The target is a GIY-YIG domain-containing protein from Verrucomicrobiota, possibly a single domain of the full protein: MASVYILQGTTGRYYIGCTEDIEKRVTRHNSGMVHSTKRIGLPVSLIAYCNVEDMAKARTLEAKLKSWKNSKKALQCIRSFNP

The starting binder is a nanobody of 125 residues: QVQLQESGGGLVQAGGSLRLSCAASGHTRRILAMGWFRQAPGKEREFVGAIALIGGFTSYADSVKDRFTISRDNAKNTVYLEMNNLKPEDTAVYYCAAADGSRVSDAAMRRADYWGQGTQVTVSS

Computed backbone of the complex, before any changes:
């Protein structure tokens, strides 16, 4: 099982990612050990996530969401898996 | 929708302890933060504290941070408020709040979409 997630930093900017362990990943982003989340401002907030079968599917969904270049649509999509 | 049910309120002597529970039911998958506010008669609702359900970050009002602890049990969709060294000024109705974002600040939790009906805590001297 894997997750696709969206974070929001203190700058108001969003970050989309995927992981096999959402608890560890959120903790790691807020520790300052992840370069991409430093740029959106710490601390980051988890705005939504969804679970998918495996990392291959998670990476595919992540890439799809990023390709839209539209954080609001990405958020709506992730939330549709958790009605 | 989401329903929040508080329990554990009651009457306690000053210096005593009490544990409140808030169980969430319904469409809880979007809930990412839960927390507590309180309201004494004639006063405005006051932030007590909150916890992010993923990652476990907590925030507390300064007046309570050394005495109160918030914890979570995600399997039960429940958060707890452990109140120690209670004082008469802690007397209030305590409300549970649940939000679809993980920010645990006073301002963020005040905008929570879901609120419980409250449970009375009375601390006698």
């Amino acid at each position: 099982m894997a997750s696709v997630y969206i974070l929001q930093g203190t700058t108001g900017r969003y970050y989309i990612g995927c992981t096999e362990d959402i608890e560890k990943r959120v903790t790691r982003h807020n520790s300052g050990m992840v370069h991409s989340t430093k740029r959106i401002g710490l601390p980051v907030s988890l705005i939504a996530y969804c679970n998918v079968e495996d990392m291959a599917k998670a990476r595919t969904l992540e890439a799809k969401l990023k390709s839209w270049k539209n954080s609001k649509k990405a958020l709506q999509c992730i939330r549709s898996f958790n009605p | 929708q989401v329903q929040l049910q508080e329990s554990g309120g009651g009457l306690v002597q000053a210096g005593g302890s009490l544990r409140l529970s808030c169980a969430a039911s319904g469409h809880t998958r979007r809930i990412l933060a839960m927390g507590w506010f309180r309201q004494a008669p004639g006063k405005e609702r006051e932030f007590v504290g909150a916890i992010a359900l993923i990652g476990g970050f907590t925030s507390y009002a300064d007046s309570v941070k050394d005495r109160f602890t918030i914890s979570r049990d995600n399997a039960k969709n429940t958060v707890y408020l452990e109140m120690n060294n209670l004082k008469p000024e802690d007397t209030a109705v305590y409300y549970c709040a649940a939000a679809d974002g993980s920010r645990v600040s006073d301002a963020a939790m005040r905008r929570a979409d879901y609120w419980g009906q409250g449970t009375q805590v009375t601390v006698s001297s």

Residues are numbered sequentially along each chain, without an antibody numbering scheme. The site on the target spans a helical face (Ile22, Glu23, Val26, Thr27, Asn30), a strand (Ser45 to Tyr49), the loop residue Pro43 and the C-terminal region (Arg79, Asn82, Pro83). In the starting design, the binder's CDR1 meets the strand and the C-terminal region, CDR2 lies mainly against the helical face, and CDR3 runs beside the strand. Salt bridges join binder Arg72, in the framework, to target Glu23, and binder Asp100 to target Arg79. Every structure and binding outcome here comes from a computational prediction, and none is measured.

## Variant 1: positions 53 and 57

With glycine in place of Leu53 and lysine in place of Phe57, both in CDR2, predicted affinity decreases relative to the starting design. Originally, Leu53 only grazes target Glu23, while Phe57 rests against target Asn30. The model cannot place the variant reliably, so its new contacts are unknown and neither mutation can be singled out. The starting design is kept.

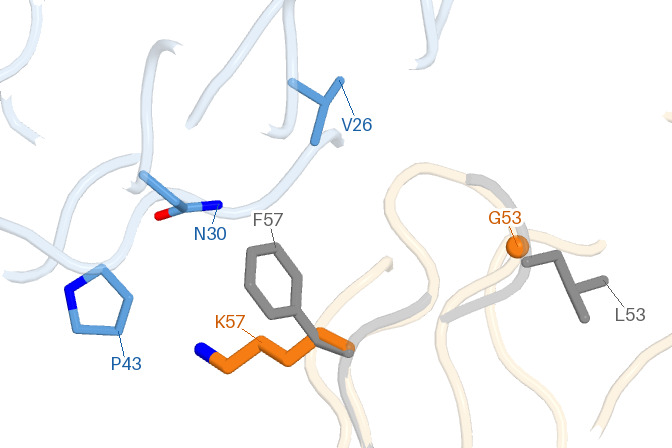
Lysine at 57 and glycine at 53, overlaid on the earlier design's pose near target Val26, Asn30 and Pro43, with old side chains gray, new ones orange and target residues blue. Each close-up shows one of several predicted models, with close polar atoms joined by dashes; the text follows the consensus of the predictions, so the two can differ.

## Variant 2: position 103

Tryptophan in place of Arg103, in CDR3, leaves predicted binding about the same. Arginine lies against target Ser45. Tryptophan keeps that contact, spreads over target Gln8, Gly9 and Thr10, and hydrogen-bonds to Ser45 through its backbone. Covering more of this largely polar patch appears to bring no net benefit, and the mutation is not carried forward.

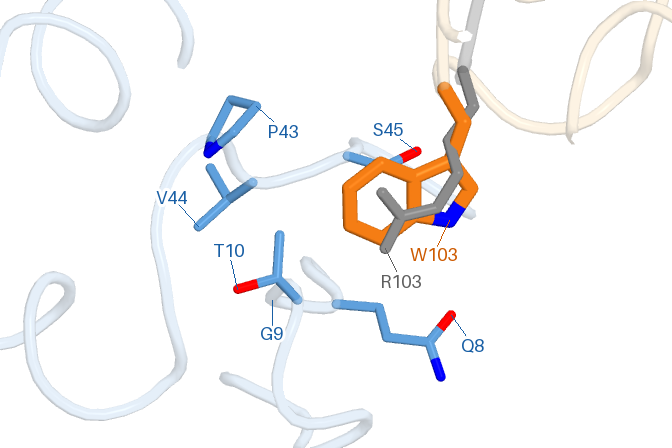
Tryptophan in place of Arg103, with target Gln8 to Thr10 and Pro43 to Ser45.

## Variant 3: positions 57 and 101

Methionine in place of Phe57, together with asparagine in place of Gly101 in CDR3, gives a predicted gain. Methionine keeps the contact with target Asn30 and also reaches target Pro43, perhaps because its flexible chain follows the surface better than a rigid ring. Gly101 only brushes target Leu46, whereas asparagine brushes Ile47 as well. Binder Arg103 also gains a hydrogen bond to target Gln8. The contributions cannot be separated, and both mutations enter the best design so far.

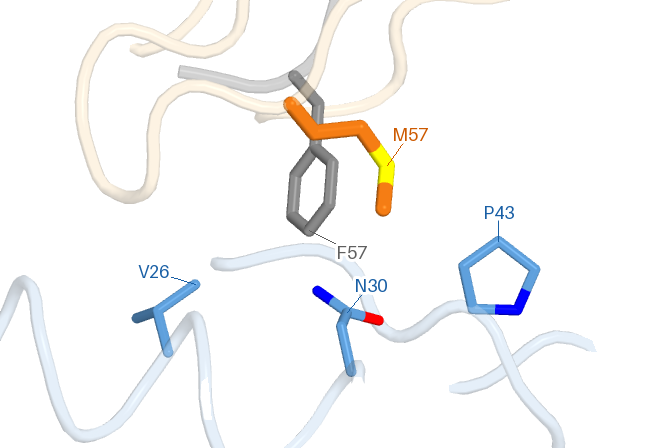
Methionine in place of Phe57, with target Val26, Asn30 and Pro43.

## Variant 4: positions 53 and 102

A variant with glycine in place of Leu53 and isoleucine in place of Ser102 comes out far behind in the prediction. Ser102, in CDR3, sits against target Leu46 and hydrogen-bonds to its backbone through both main chain and side chain. Isoleucine has no hydroxyl, and its branched bulk could crowd this pairing. However, no dependable pose emerges, and the removal of Leu53 may also contribute. Neither mutation is kept.

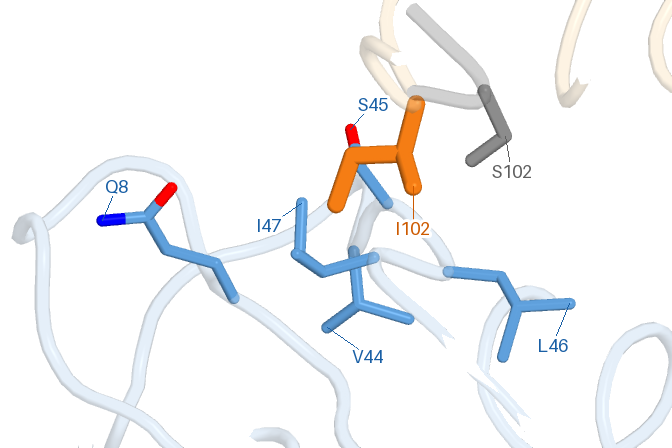
Isoleucine in place of Ser102, overlaid on the earlier design's pose, with target Gln8 and Val44 to Ile47.

## Variant 5: position 103

Predicted affinity increases with asparagine in place of Arg103. The arginine's hydrogen bond to target Gln8 disappears, and asparagine makes only glancing contact with target Ser45. Meanwhile, binder Asn101 gains a hydrogen bond to Ser45. A shorter side chain than arginine or tryptophan may let the loop settle more comfortably along the strand. This variant becomes the best design so far.

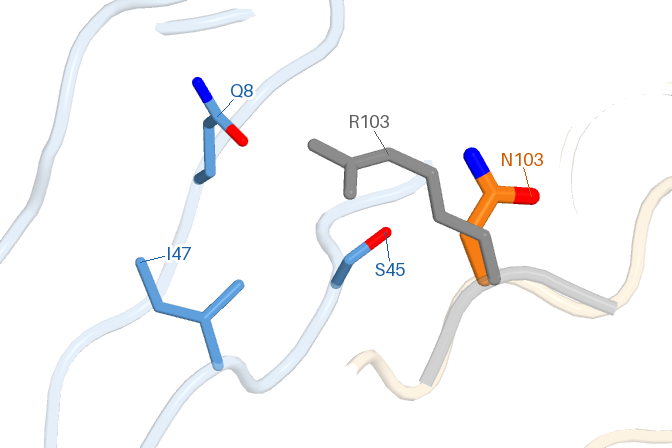
Asparagine in place of Arg103, with target Gln8, Ser45 and Ile47.

## Variant 6: position 55

Valine in place of Gly55, in CDR2, causes a large predicted loss. The glycine backbone hydrogen-bonds to target Glu23, and the valine variant has no reliable pose. A branched side chain probably either collides with the helix or disfavors the backbone shape that this bond needs. Glycine stays.

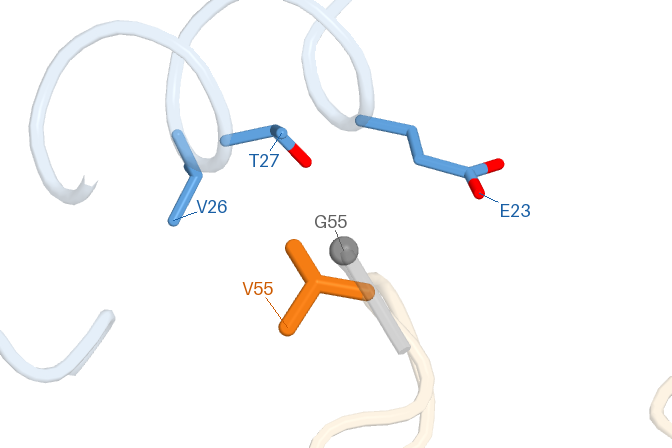
Valine in place of Gly55, with target Glu23, Val26 and Thr27.

## Variant 7: position 29

With histidine in place of Arg29, in CDR1, predicted affinity is essentially unchanged. Arginine leans on target Asn82 and hydrogen-bonds to it. Histidine still touches Asn82 but bonds to the backbone of target Pro83 instead. One polar contact seems to stand in for the other, and Arg29 is retained.

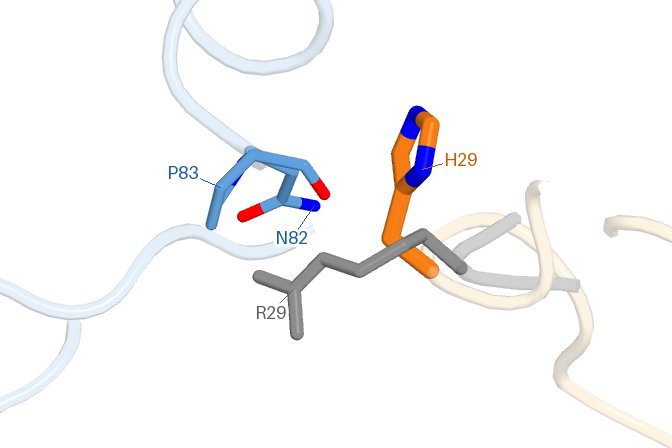
Histidine in place of Arg29, with target Asn82 and Pro83.

## Variant 8: position 53

Alanine in place of Leu53 makes the binder less likely to bind, by the model. Both side chains have only marginal contact with target Glu23, but the variant loses the salt bridge from binder Arg72 to that glutamate. Leucine may therefore act indirectly, supporting the arrangement of CDR2 and the nearby framework. That would also fit the predicted losses in both variants with glycine here. Leu53 is kept.

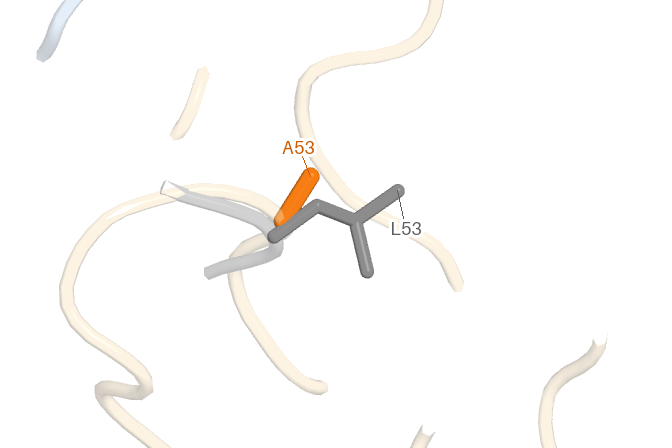
Alanine in place of Leu53, with no target residue close enough to be drawn.

## Variant 9: position 102

Predicted binding is much stronger with glycine in place of Ser102. The serine side chain's packing and hydrogen bond with target Leu46 are gone, but the backbone-to-backbone bond remains. In CDR1, binder Arg30 gains a hydrogen bond to the backbone of target Arg79, settles against target Asn82 and Pro83, and no longer holds its positive charge close to that of Arg79. Binder Arg29 loses its packing with Asn82, and binder Asn101 its bond to target Ser45.

Removing the side chain plausibly lets the binder reseat while staying paired with the strand, a reading consistent with the predicted loss in the variant with bulky isoleucine here. The mutation joins the best design so far.

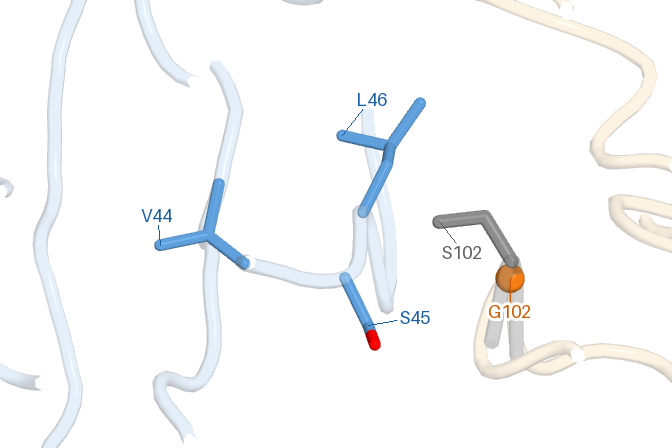
Glycine in place of Ser102, with target Val44, Ser45 and Leu46.

## Variant 10: position 32

With valine in place of Leu32, in CDR1, predicted affinity decreases sharply. Leucine fills a hydrophobic patch formed by target Leu46, Ile47 and Tyr49, of which the shorter valine reaches only Tyr49. Binder Asn101 also loses its hold on Ile47. Renewed contact between binder Arg29 and target Asn82 apparently does not offset the poorer filling, and the mutation is dropped.

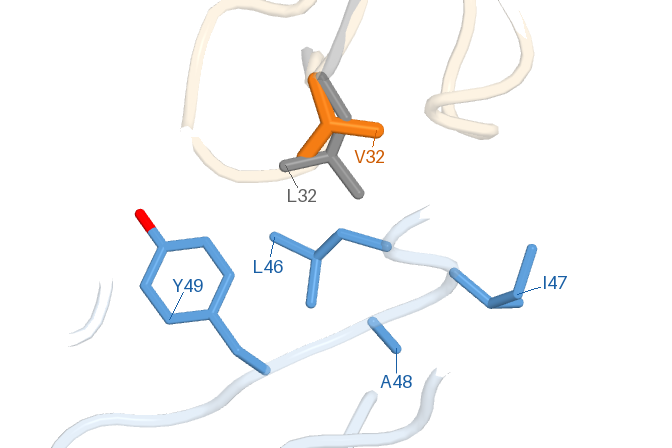
Valine in place of Leu32, with target Leu46 to Tyr49.

## Variant 11: position 106

Glutamate in place of Asp106, in CDR3, comes out about level in the prediction. Neither residue has a lasting contact with the target, and the charge is conserved. Binder Arg30 slips away from target Pro83 without evident cost. The best design so far keeps Asp106.

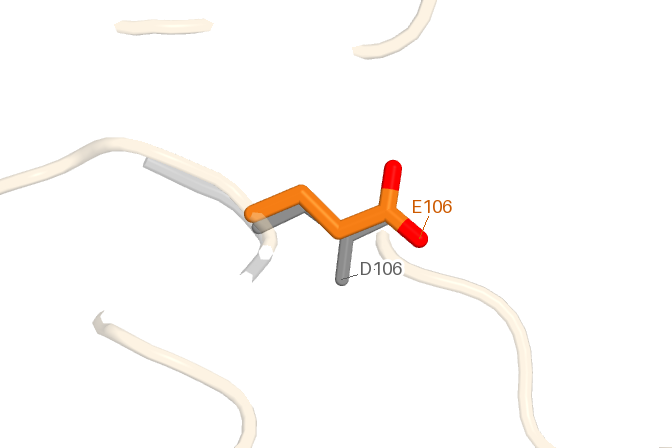
Glutamate in place of Asp106, with no target residue near enough to be drawn.

## Variant 12: position 30

Phenylalanine in place of Arg30, in CDR1, results in a predicted loss. Arginine hydrogen-bonds to the backbone of target Arg79 and Asn82 and lies along Asn82 and Pro83. Phenylalanine has no side-chain donor and merely skims Arg79 and Asn82. This region seems to suit a long side chain that can donate bonds to backbone carbonyls, and Arg30 stays.

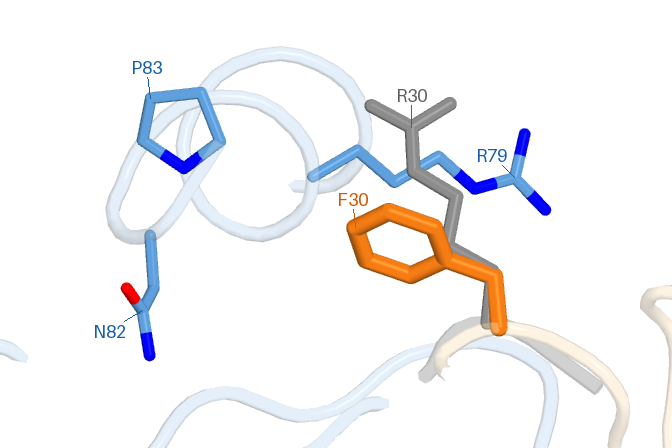
Phenylalanine in place of Arg30, with target Arg79, Asn82 and Pro83.

## Variant 13: position 101

Predicted binding is weaker with tryptophan in place of Asn101. Asparagine by now fits against target Ile47, whereas tryptophan makes only faint contact with Leu46 and Ile47. The large ring probably cannot settle beside the strand, despite the hydrophobic residues there. Asn101 is retained.

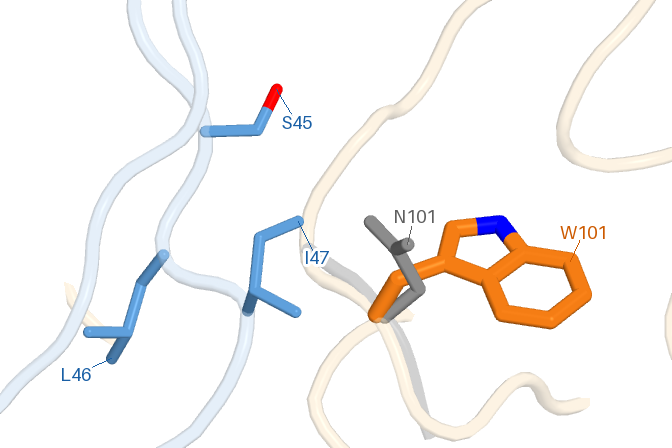
Tryptophan in place of Asn101, with target Ser45, Leu46 and Ile47.

## Variant 14: position 32

A variant with methionine in place of Leu32 falls behind in the prediction. Methionine keeps the contacts with target Leu46 and Tyr49 but misses Ile47, and binder Arg30 loses its packing against target Asn82. The predicted loss is smaller than with valine, which covers less of the patch. Shape thus appears to matter as well as hydrophobicity, and leucine stays.

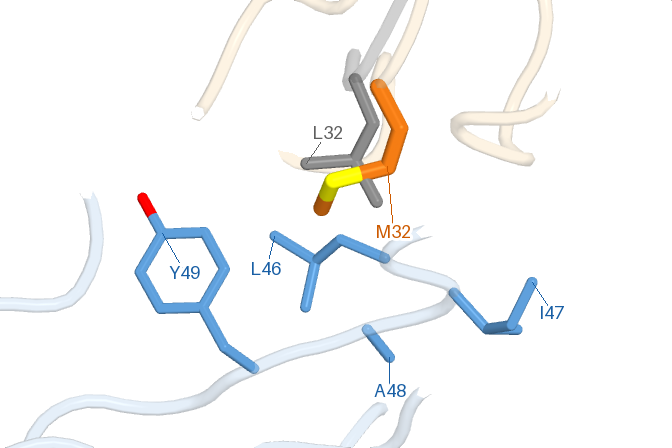
Methionine in place of Leu32, with target Leu46 to Tyr49.

## Variant 15: position 54

Valine in place of Ile54, in CDR2, makes little difference to predicted affinity. Isoleucine nestles among target Ile22, Val26 and Leu46, where the helix meets the strand. Valine keeps these contacts and adds target Glu23. Either branched hydrophobic residue seems adequate, and the mutation is not adopted.

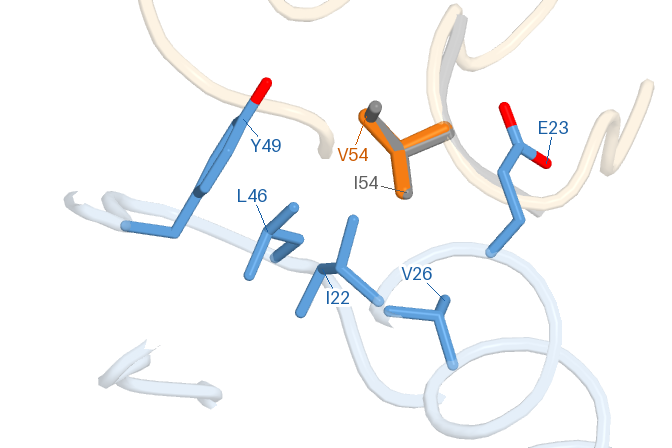
Valine in place of Ile54, with target Ile22, Glu23, Val26, Leu46 and Tyr49.

## Variant 16: positions 53 and 103

With arginine in place of Leu53 and glycine in place of Asn103, the binder is much less likely to bind, by the model. Position 53 still just grazes target Glu23, with no new salt bridge, and position 103 still just grazes target Ser45. The contacts do not explain the result. Altered loop support or flexibility is possible, but the two effects cannot be separated, and neither mutation is kept.

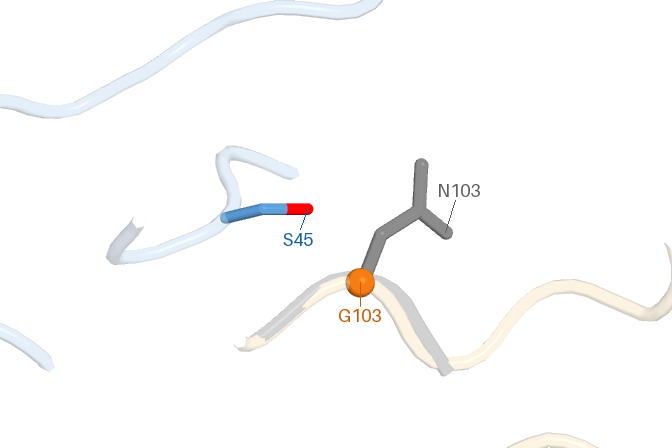
Glycine in place of Asn103, with target Ser45.

## Variant 17: positions 54 and 101

Predicted affinity decreases with lysine in place of Ile54 and serine in place of Asn101. Lysine keeps target Ile22 and Leu46 and reaches Tyr49, but it loses Val26 and brings a charge to a hydrophobic patch. Serine only brushes target Leu46 and Ile47, where asparagine fits against Ile47. Either mutation could account for the predicted loss, and both are set aside.

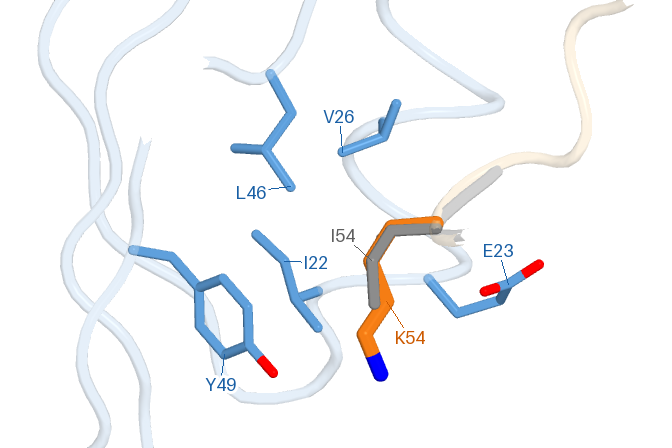
Lysine in place of Ile54, with target Ile22, Glu23, Val26, Leu46 and Tyr49.

## The best design overall

Variant 9 is the best design overall, with methionine in place of Phe57, asparagine in place of Gly101, glycine in place of Ser102 and asparagine in place of Arg103. Its predicted binding is much stronger than that of the starting design, and the model is confident in its interface.

Its sequence is: QVQLQESGGGLVQAGGSLRLSCAASGHTRRILAMGWFRQAPGKEREFVGAIALIGGMTSYADSVKDRFTISRDNAKNTVYLEMNNLKPEDTAVYYCAAADNGNVSDAAMRRADYWGQGTQVTVSS

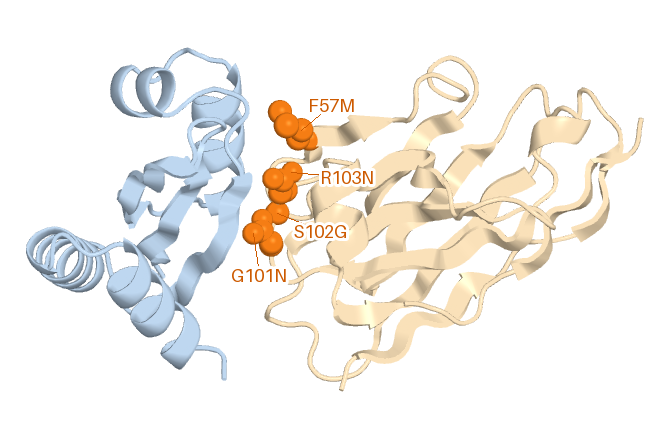
The whole final complex, with the target pale blue, the binder pale orange and the side chains that differ from the start as orange spheres.

## What the target wants from a binder

The predictions favor a closely fitted hydrophobic center. Binder position 32 does best with leucine, which spans target Leu46, Ile47 and Tyr49. Position 54 takes isoleucine or valine against target Ile22, Val26 and Leu46.

Around this center, they favor close backbone approaches, with binder Gly55 bonded to target Glu23 and binder Gly102 paired with target Leu46. Binder Arg72 forms a salt bridge with Glu23, apparently supported by Leu53. At the target's C-terminal region, binder Arg30 bonds to the backbone of Arg79 and Asn82, and binder Asp100 bonds to Arg79 through its own backbone. Compact asparagines suit binder positions 101 and 103. Methionine at 57 lies against target Asn30, although its benefit is seen only together with Asn101.

By the same predictions, a binder should avoid side-chain bulk at 55 and 102, valine or methionine at 32, phenylalanine at 30, tryptophan at 101 and a shortened side chain at 53. Lysine at 54 or 57 is doubtful, though neither is tested alone. Positions 29 and 106 tolerate the mutations tried, and extra contacts alone, as with tryptophan at 103, do not ensure a predicted gain.